The target is a DUF1843 domain-containing protein from Streptomyces, possibly a single domain of it. The site combines a helical surface, where hydrophobic and charged side chains lie side by side, with loops near the N-terminus.

Target sequence: MSVDTSAAHQPLYDPAIDGDAYVPPLDTAIRLARKALTDKATANIHDHTEMLKAAVTLELHLRALVAAFDKEASR

The binder is a nanobody (VHH) with this starting sequence: EVQLVESGGGLVQPGGSLTLSCAASGFTFRRSVMAWYRQAPGKKRELVAFIYPSGGTFYMDSVKGRFTISRDNAKNSVYLQMNSLRAEDTAVYYCAAWKYWDGDDSWGQGTLVTVSS

Predicted structure:
Amino acid sequence: MSVDTSAAHQPLYDPAIDGDAYVPPLDTAIRLARKALTDKATANIHDHTEMLKAAVTLELHLRALVAAFDKEASR
Amino acid sequence: EVQLVESGGGLVQPGGSLTLSCAASGFTFRRSVMAWYRQAPGKKRELVAFIYPSGGTFYMDSVKGRFTISRDNAKNSVYLQMNSLRAEDTAVYYCAAWKYWDGDDSWGQGTLVTVSS
Repeated sequence: MSVDTSAAHQPLYDPAIDGDAYVPPLDTAIRLARKALTDKATANIHDHTEMLKAAVTLELHLRALVAAFDKEASR
Repeated sequence: EVQLVESGGGLVQPGGSLTLSCAASGFTFRRSVMAWYRQAPGKKRELVAFIYPSGGTFYMDSVKGRFTISRDNAKNSVYLQMNSLRAEDTAVYYCAAWKYWDGDDSWGQGTLVTVSS
């Protein structure tokens, strides 16, 4: 059974859209990631949709942080 | 100033269809996850669907197969196509932005959808 292509092809990050358009400076990416960790520390783990939102947004922050680190490391 | 302005709400019969629109300004729309929530009278606001910057979508089980979320990054707009409407879909519908790059979440003022005979 193939995975539903609509579900399996719903990436958070798309290089064609999010490529070099914006990669924050590393210090900015760290600050935003720290804020996100603080904000999600109070999320109600028994609220399914709060946890879903937290997972989605933390992944996006993590991708931004890795991109910023890689850019800084290549300088 | 962040603004999210919903439109398209109204009265519709069961089994009918309705399209909601949300026009956004004041933030980097193309980098935000956009979501629709709804709040029925006397109930908590609940997530309906969201759409990733790249266009990937997720739906809560209660609307899956009946509702479609879409976005137009050139117009800074997000849409909710609602088909096969039921009385239980009656609610104020809110557009929201999960702006992980540009600050805290933002919310619209809502648009009322009433499904009744």

Every structure and outcome here reflects a computed view of the interface, and none comes from an experiment. Numbering is sequential along each chain and follows no antibody scheme.

Bearing the G56N substitution in CDR2, the binder is predicted to bind about as strongly as the starting design. Gly56 has no stable contact, whereas Asn56 hydrogen-bonds to the backbone of target Pro11 and Leu12 and rests against that leucine. The new bonds may only repay the cost of stripping water from the amide. The starting design remains the running best.

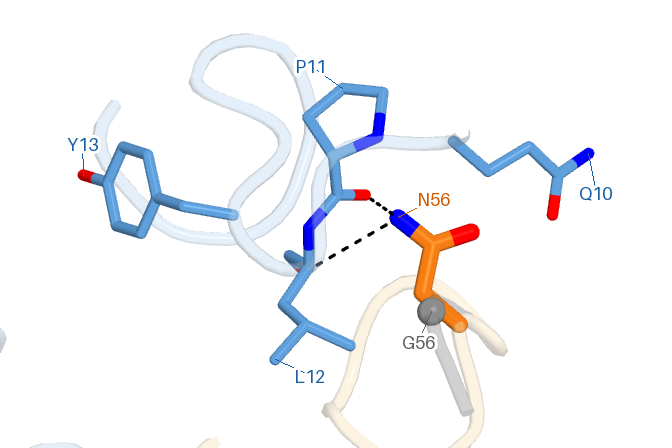
G56N beside target Gln10, Pro11, Leu12 and Tyr13, with the old side chain gray, the new one orange and target residues blue. In every panel, a dashed line is a polar contact in that particular model; the description keeps to bonds found in a majority of the models.

The predicted effect of R31E, F50L, S54T and Y100F on binding is negative. In the running best, binder Arg31 (CDR1) lies against target Tyr22, Phe50 (CDR2) covers target Leu52 and Val56, and Tyr100 (CDR3) meets target Leu60 and His61. Binder Ser54 only skims the surface. The design cannot be placed reliably, so lost hydrophobic coverage from the smaller Leu50 is just one possible cause.

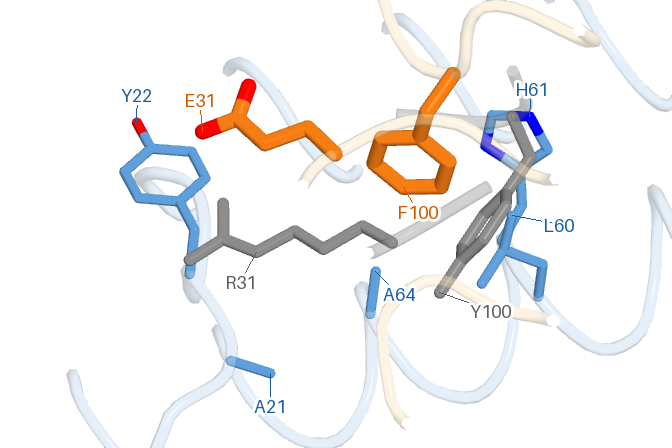
Y100F and R31E with target Ala21, Tyr22, Leu60, His61 and Ala64.

Carrying D105H in CDR3, the modelled complex appears far less stable than the running best. Binder Asp105 forms a salt bridge with target Lys53, which a mostly neutral histidine cannot replace. No dependable binding geometry emerges, but the substitution stands alone, suggesting that this charge pair is an important anchor.

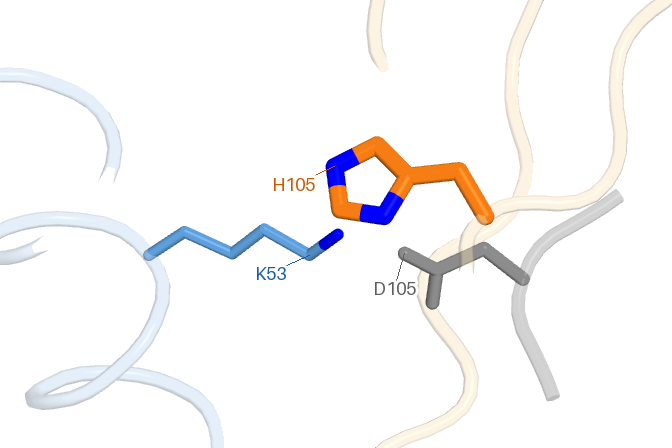
D105H near target Lys53, with the variant laid onto the earlier design's pose.

If the binder undergoes R31T, Y52F, T57N and F58V, its complex is expected to form less readily. Beforehand, binder Arg31 contacts target Tyr22 and binder Tyr52 contacts target Leu12 and Val56, while CDR2 residues Thr57 and Phe58 have no consistent partner. Shortening the arginine or removing the tyrosine hydroxyl could be costly, but the new arrangement is too uncertain to tell.

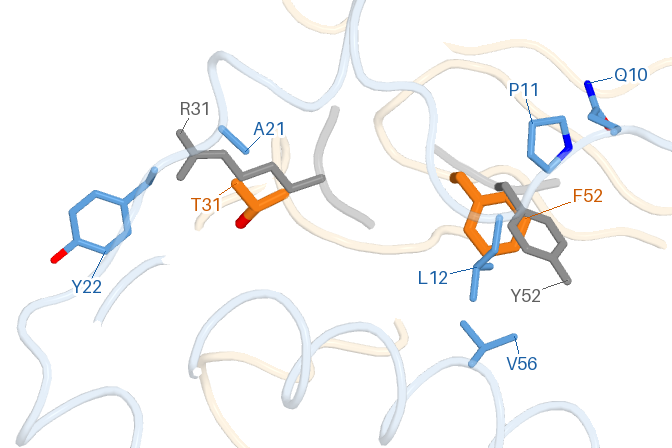
Y52F and R31T with target residues including Leu12, Tyr22 and Val56.

A change is made to the binder's CDR2: T57H. The computed outcome for binding is essentially no change. The threonine has no lasting contact and the histidine only grazes target Leu12, so this side chain probably contributes little. The starting design is still the running best.

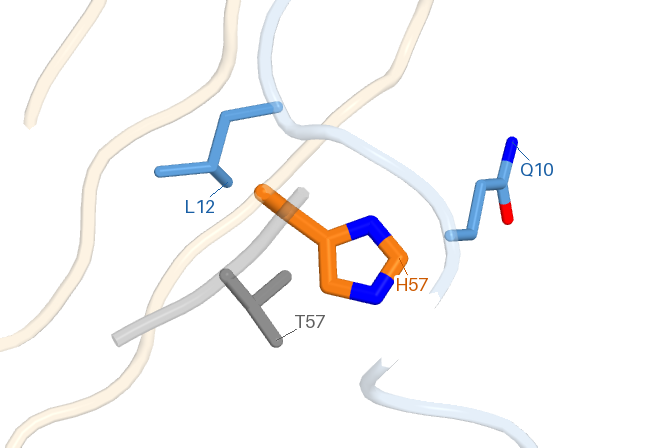
T57H with target Gln10 and Leu12.

Bearing W101L in CDR3, the binder is predicted to bind more strongly. Trp101 sits against target Tyr22, Pro24 and Ala64. Leucine keeps the tyrosine and alanine contacts but gives up the proline, and the backbone hydrogen bond from binder Tyr100 to target His61 also disappears. These losses do not explain the gain, although a smaller hydrophobic side chain may fit more easily. W101L is carried forward.

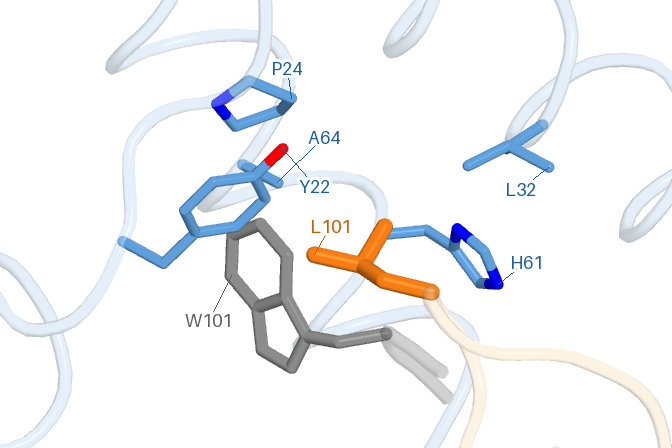
W101L among target Tyr22, Pro24, Leu32, His61 and Ala64.

The effect of Y52K on modelled binding is positive. In the running best, this CDR2 tyrosine touches target Leu12, Val56 and Leu60 and hydrogen-bonds to target Glu59. Lysine retains the Val56 contact, hydrogen-bonds to the Leu12 backbone and forms a salt bridge with target Asp18. The binder shifts, and its Thr57 gains a backbone hydrogen bond to target Gln10. Lysine plausibly suits this spot because its hydrocarbon stem can lie on a hydrophobic surface while its charged tip reaches the acid. Y52K is kept.

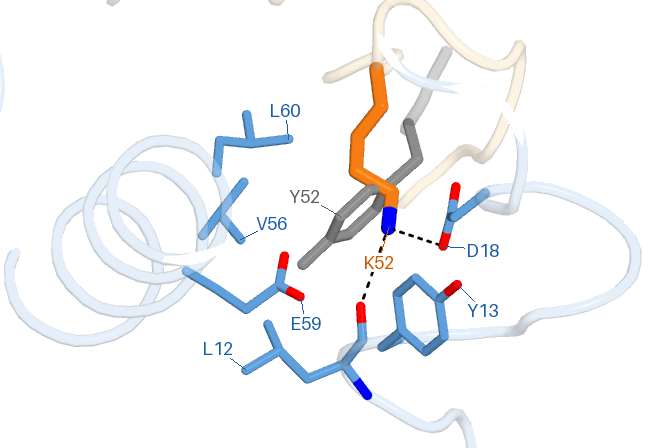
Y52K with target Leu12, Tyr13, Asp18, Val56, Glu59 and Leu60.

With K52Y and W98K, the computed complex looks much less stable than the running best. The first substitution undoes the pairing with target Asp18. The second removes a CDR3 tryptophan that lies across target Lys53, Val56 and Thr57, and may put a positive charge beside that lysine. Both could hurt, but the design has no trustworthy placement and the share due to W98K is unknown.

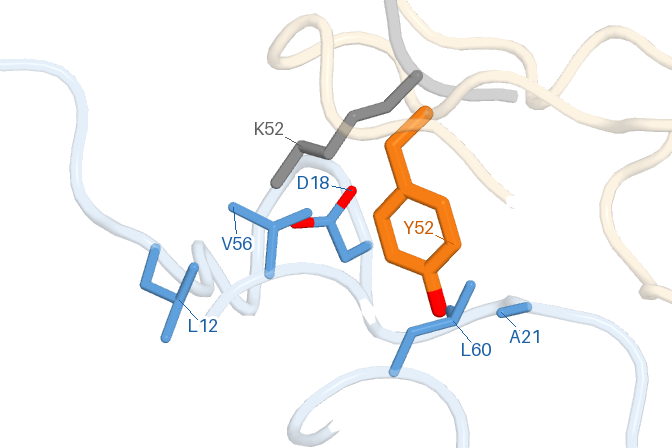
K52Y with target Leu12, Asp18, Ala21, Val56 and Leu60.

If the binder takes on G55I and F58M in CDR2, the complex is predicted to form less readily. Ile55 merely brushes target Ile17, as the glycine does. Position 58 trades a faint contact with target Gln10 for packing against target Leu52. The contacts do not account for the decline; the CDR2 turn may need glycine's backbone freedom.

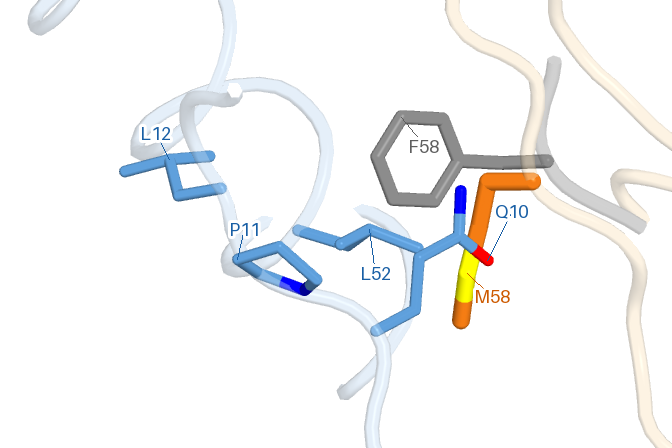
F58M with target Gln10, Pro11, Leu12 and Leu52.

Two changes are made to the binder: V33E and G55V. The predicted outcome is a steep decline in binding. Val33 in CDR1 sits at the fringe of target Val56 and Leu60, and binder Gly55 is just within reach of target Ile17. Burying a charge by that hydrophobic patch and stiffening the turn are both plausible penalties, though no reliable structure is available to check either.

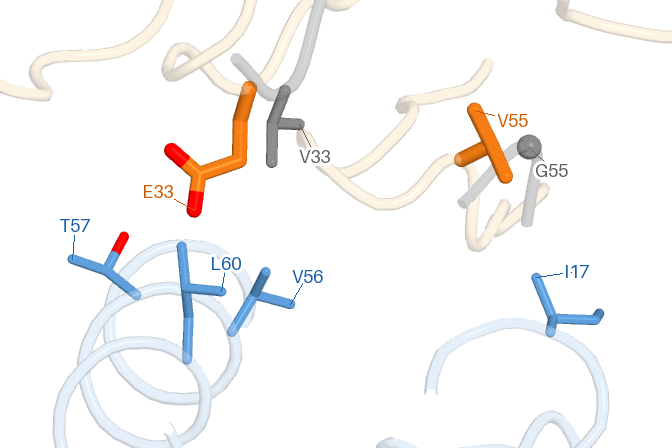
V33E and G55V with target Ile17, Val56, Thr57 and Leu60.

Bearing S54N, G56N, F58V and Y100F, the binder is expected to hold the target more tightly. Ser54 already hydrogen-bonds to target Asp18, and Asn54 bonds to that residue's backbone. Position 56 goes from skimming target Ile17 to lying against Ile17 and Asp18, with hydrogen bonds to target Gln10 and Asp18. Binder Val58 stays peripheral. Phe100 keeps target Leu60 and His61 and adds Ala64, but lacks the backbone bond to His61 that Tyr100 shows again in the running best.

The richer polar network is an attractive explanation, but G56N alone is neutral in the starting design and no single substitution can take the credit. All four are carried forward.

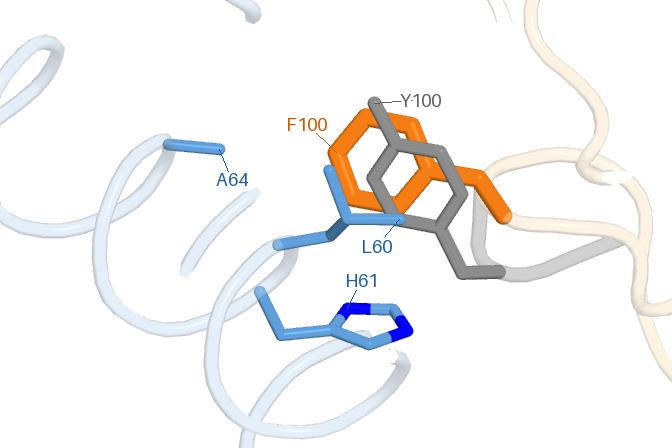
Y100F with target Leu60, His61 and Ala64.

The computed effect of R31T, N54D, N56S and V58Y on binding is strongly negative. Binder position 31 leaves target Tyr22, positions 54 and 56 lose their hold around target Asp18, and Tyr58 settles on target His48 and Leu52. The binder moves: its Lys52 abandons target Leu12 and Asp18 for Glu59, and its Thr57 loses the bond to target Gln10. Repulsion between the new aspartate and Asp18 may help unravel this network.

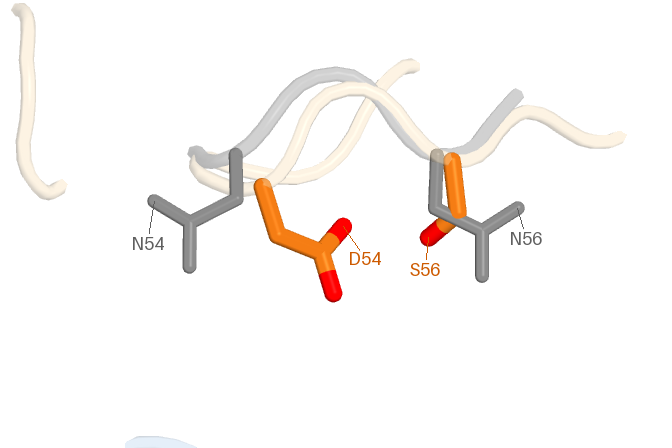
N56S and N54D, with the old binder laid onto the new pose.

Carrying R31I and F100Y, the modelled complex appears more stable than the running best. Ile31 rests on target Tyr22 as the arginine does, offering the ring an uncharged, hydrophobic partner. Tyr100 keeps the phenylalanine's contacts with target Leu60, His61 and Ala64 and extends to Tyr22, Pro24 and Leu32. Meanwhile, binder Lys52 loses target Val56 and binder Leu101 loses target Leu32. This comparison alone cannot divide the gain between the substitutions, and both are kept.

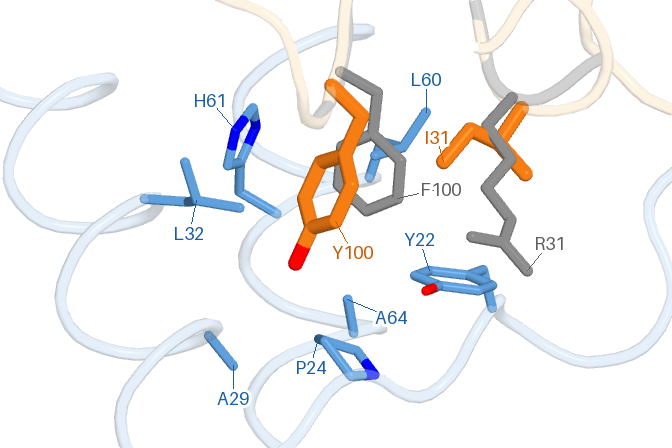
F100Y and R31I with target residues including Tyr22, Pro24, Leu32, Leu60 and His61.

If the binder undergoes Y100H, its complex is expected to form less readily. Tyrosine fills a largely hydrophobic pocket, whereas the smaller, more polar histidine makes only glancing contact with target Leu32. A salt bridge between binder framework Lys44 and target Asp47 is also lost. Poorer filling of the pocket is the likely cause.

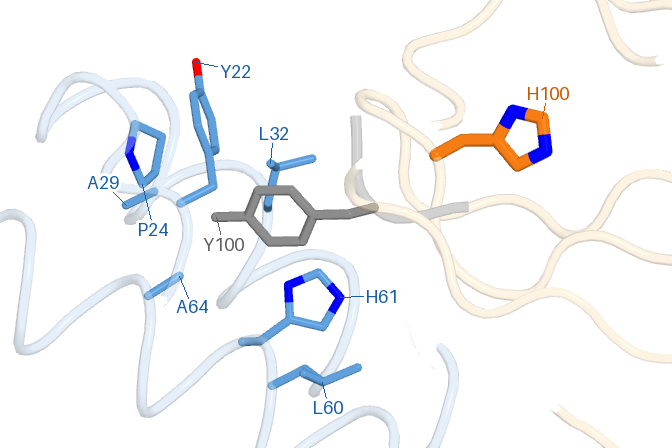
Y100H with target residues including Tyr22, Leu32, Leu60 and His61.

One change is made to the binder: Y100F. Predicted binding is about the same, and the running best keeps tyrosine. Phenylalanine holds target Tyr22, Leu32, His61 and Ala64 while releasing Pro24 and Leu60, so the ring seems to matter more than the hydroxyl. This also points to R31I as the likelier source of the gain when it is paired with F100Y.

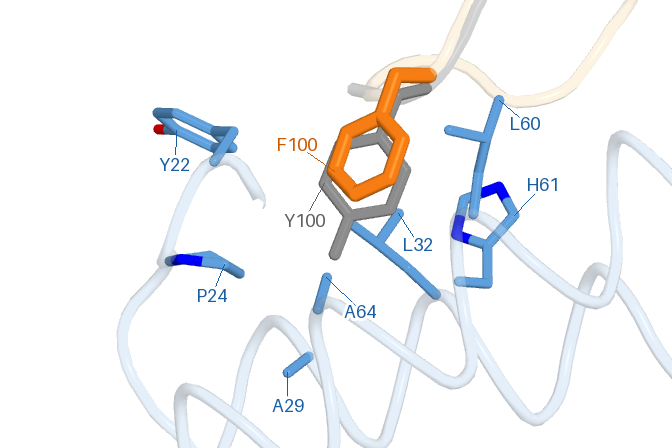
Y100F with target residues including Tyr22, Pro24, Leu32, His61 and Ala64.

Bearing V58N and Y100S, the binder is predicted to bind far less strongly. Asn58 hydrogen-bonds to target Gln10, which valine hardly reaches, but Ser100 gives up the pocket and contacts only target Thr57. Binder Asn54 moves from target Asp18 to the Asp20 backbone, and binder Lys44 loses its salt bridge. New packing by binder Arg30 and Lys52 evidently does not compensate. Losing the ring is probably the main cost, in line with Y100H, although V58N is not tested alone.

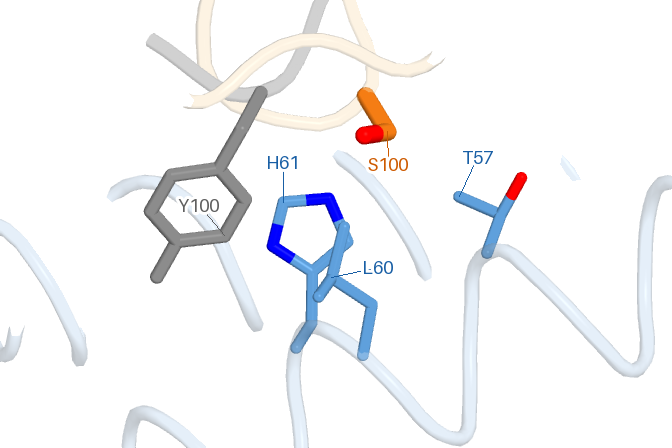
Y100S near target Thr57, Leu60 and His61, with the old binder laid onto the new pose.

The effect of F50Y, N56H, L101F and D104K on predicted binding is negative. Tyr50 covers the same target Leu52 and Val56 as phenylalanine, His56 keeps a bond to target Asp18 while adding Pro11, Tyr13 and Asp14, and Phe101 adds target Leu32. Binder Asp104 pairs with target Lys35 despite the nearby like charge of Asp39; lysine loses that bridge and finds no steady partner. Binder Asn54 also switches from target Asp18 to Asp20, and binder Thr57 loses target Gln10. These losses may outweigh the added contacts, but the substitutions cannot be separated.

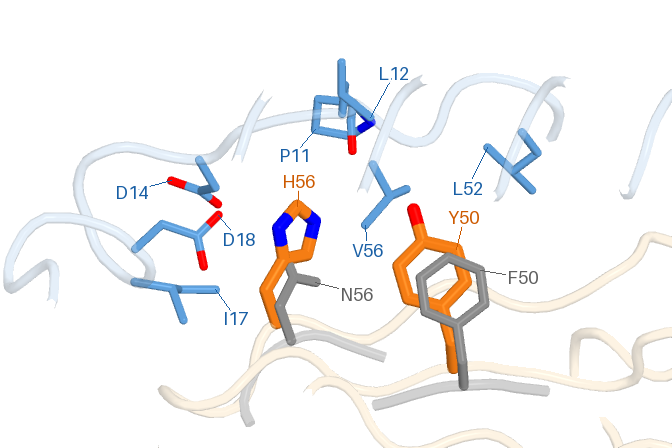
N56H and F50Y with target Pro11, Leu12, Asp14, Ile17, Asp18, Leu52 and Val56.

The best design overall carries R31I, Y52K, S54N, G56N, F58V and W101L, with tyrosine restored at position 100. It is predicted to bind far better than the start, and its interface is modelled with confidence.

Final sequence: EVQLVESGGGLVQPGGSLTLSCAASGFTFRISVMAWYRQAPGKKRELVAFIKPNGNTVYMDSVKGRFTISRDNAKNSVYLQMNSLRAEDTAVYYCAAWKYLDGDDSWGQGTLVTVSS

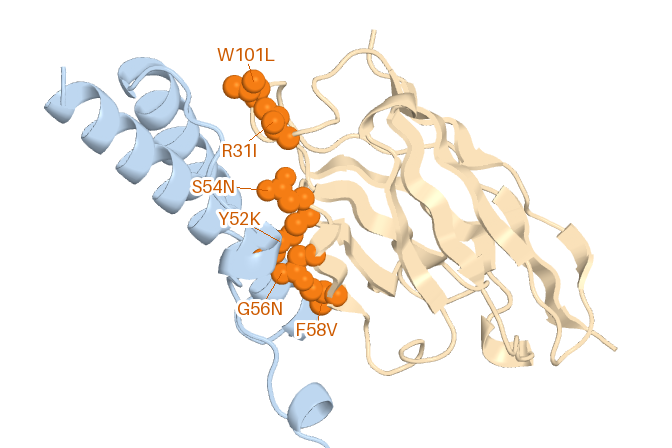
The whole final complex, with the target pale blue, the binder pale orange and side chains that differ from the start as orange spheres.

Against this target, the predictions favor hydrophobic packing flanked by matched charges. In CDR3, position 100 does best with tyrosine or phenylalanine in the pocket lined by target Tyr22, Leu32, His61 and Ala64. Target Tyr22 is well served by aliphatic side chains: leucine at binder position 101 and probably isoleucine at 31. Binder Phe50 and Trp98 cover target Leu52, Val56 and Lys53, though neither is varied alone. Aspartate is strongly favored at 105, opposite target Lys53, and more tentatively at 104, opposite target Lys35. In CDR2, the favored arrangement surrounds target Asp18 with lysine at 52 and neutral hydrogen-bonding asparagines at 54 and 56.

The predictions argue against a small or polar side chain at binder position 100 and against losing the acid at 105. On the weaker evidence of combined substitutions, they also disfavor acids at 33 or 54, lysine at 98 or 104, and branched replacements for Gly55.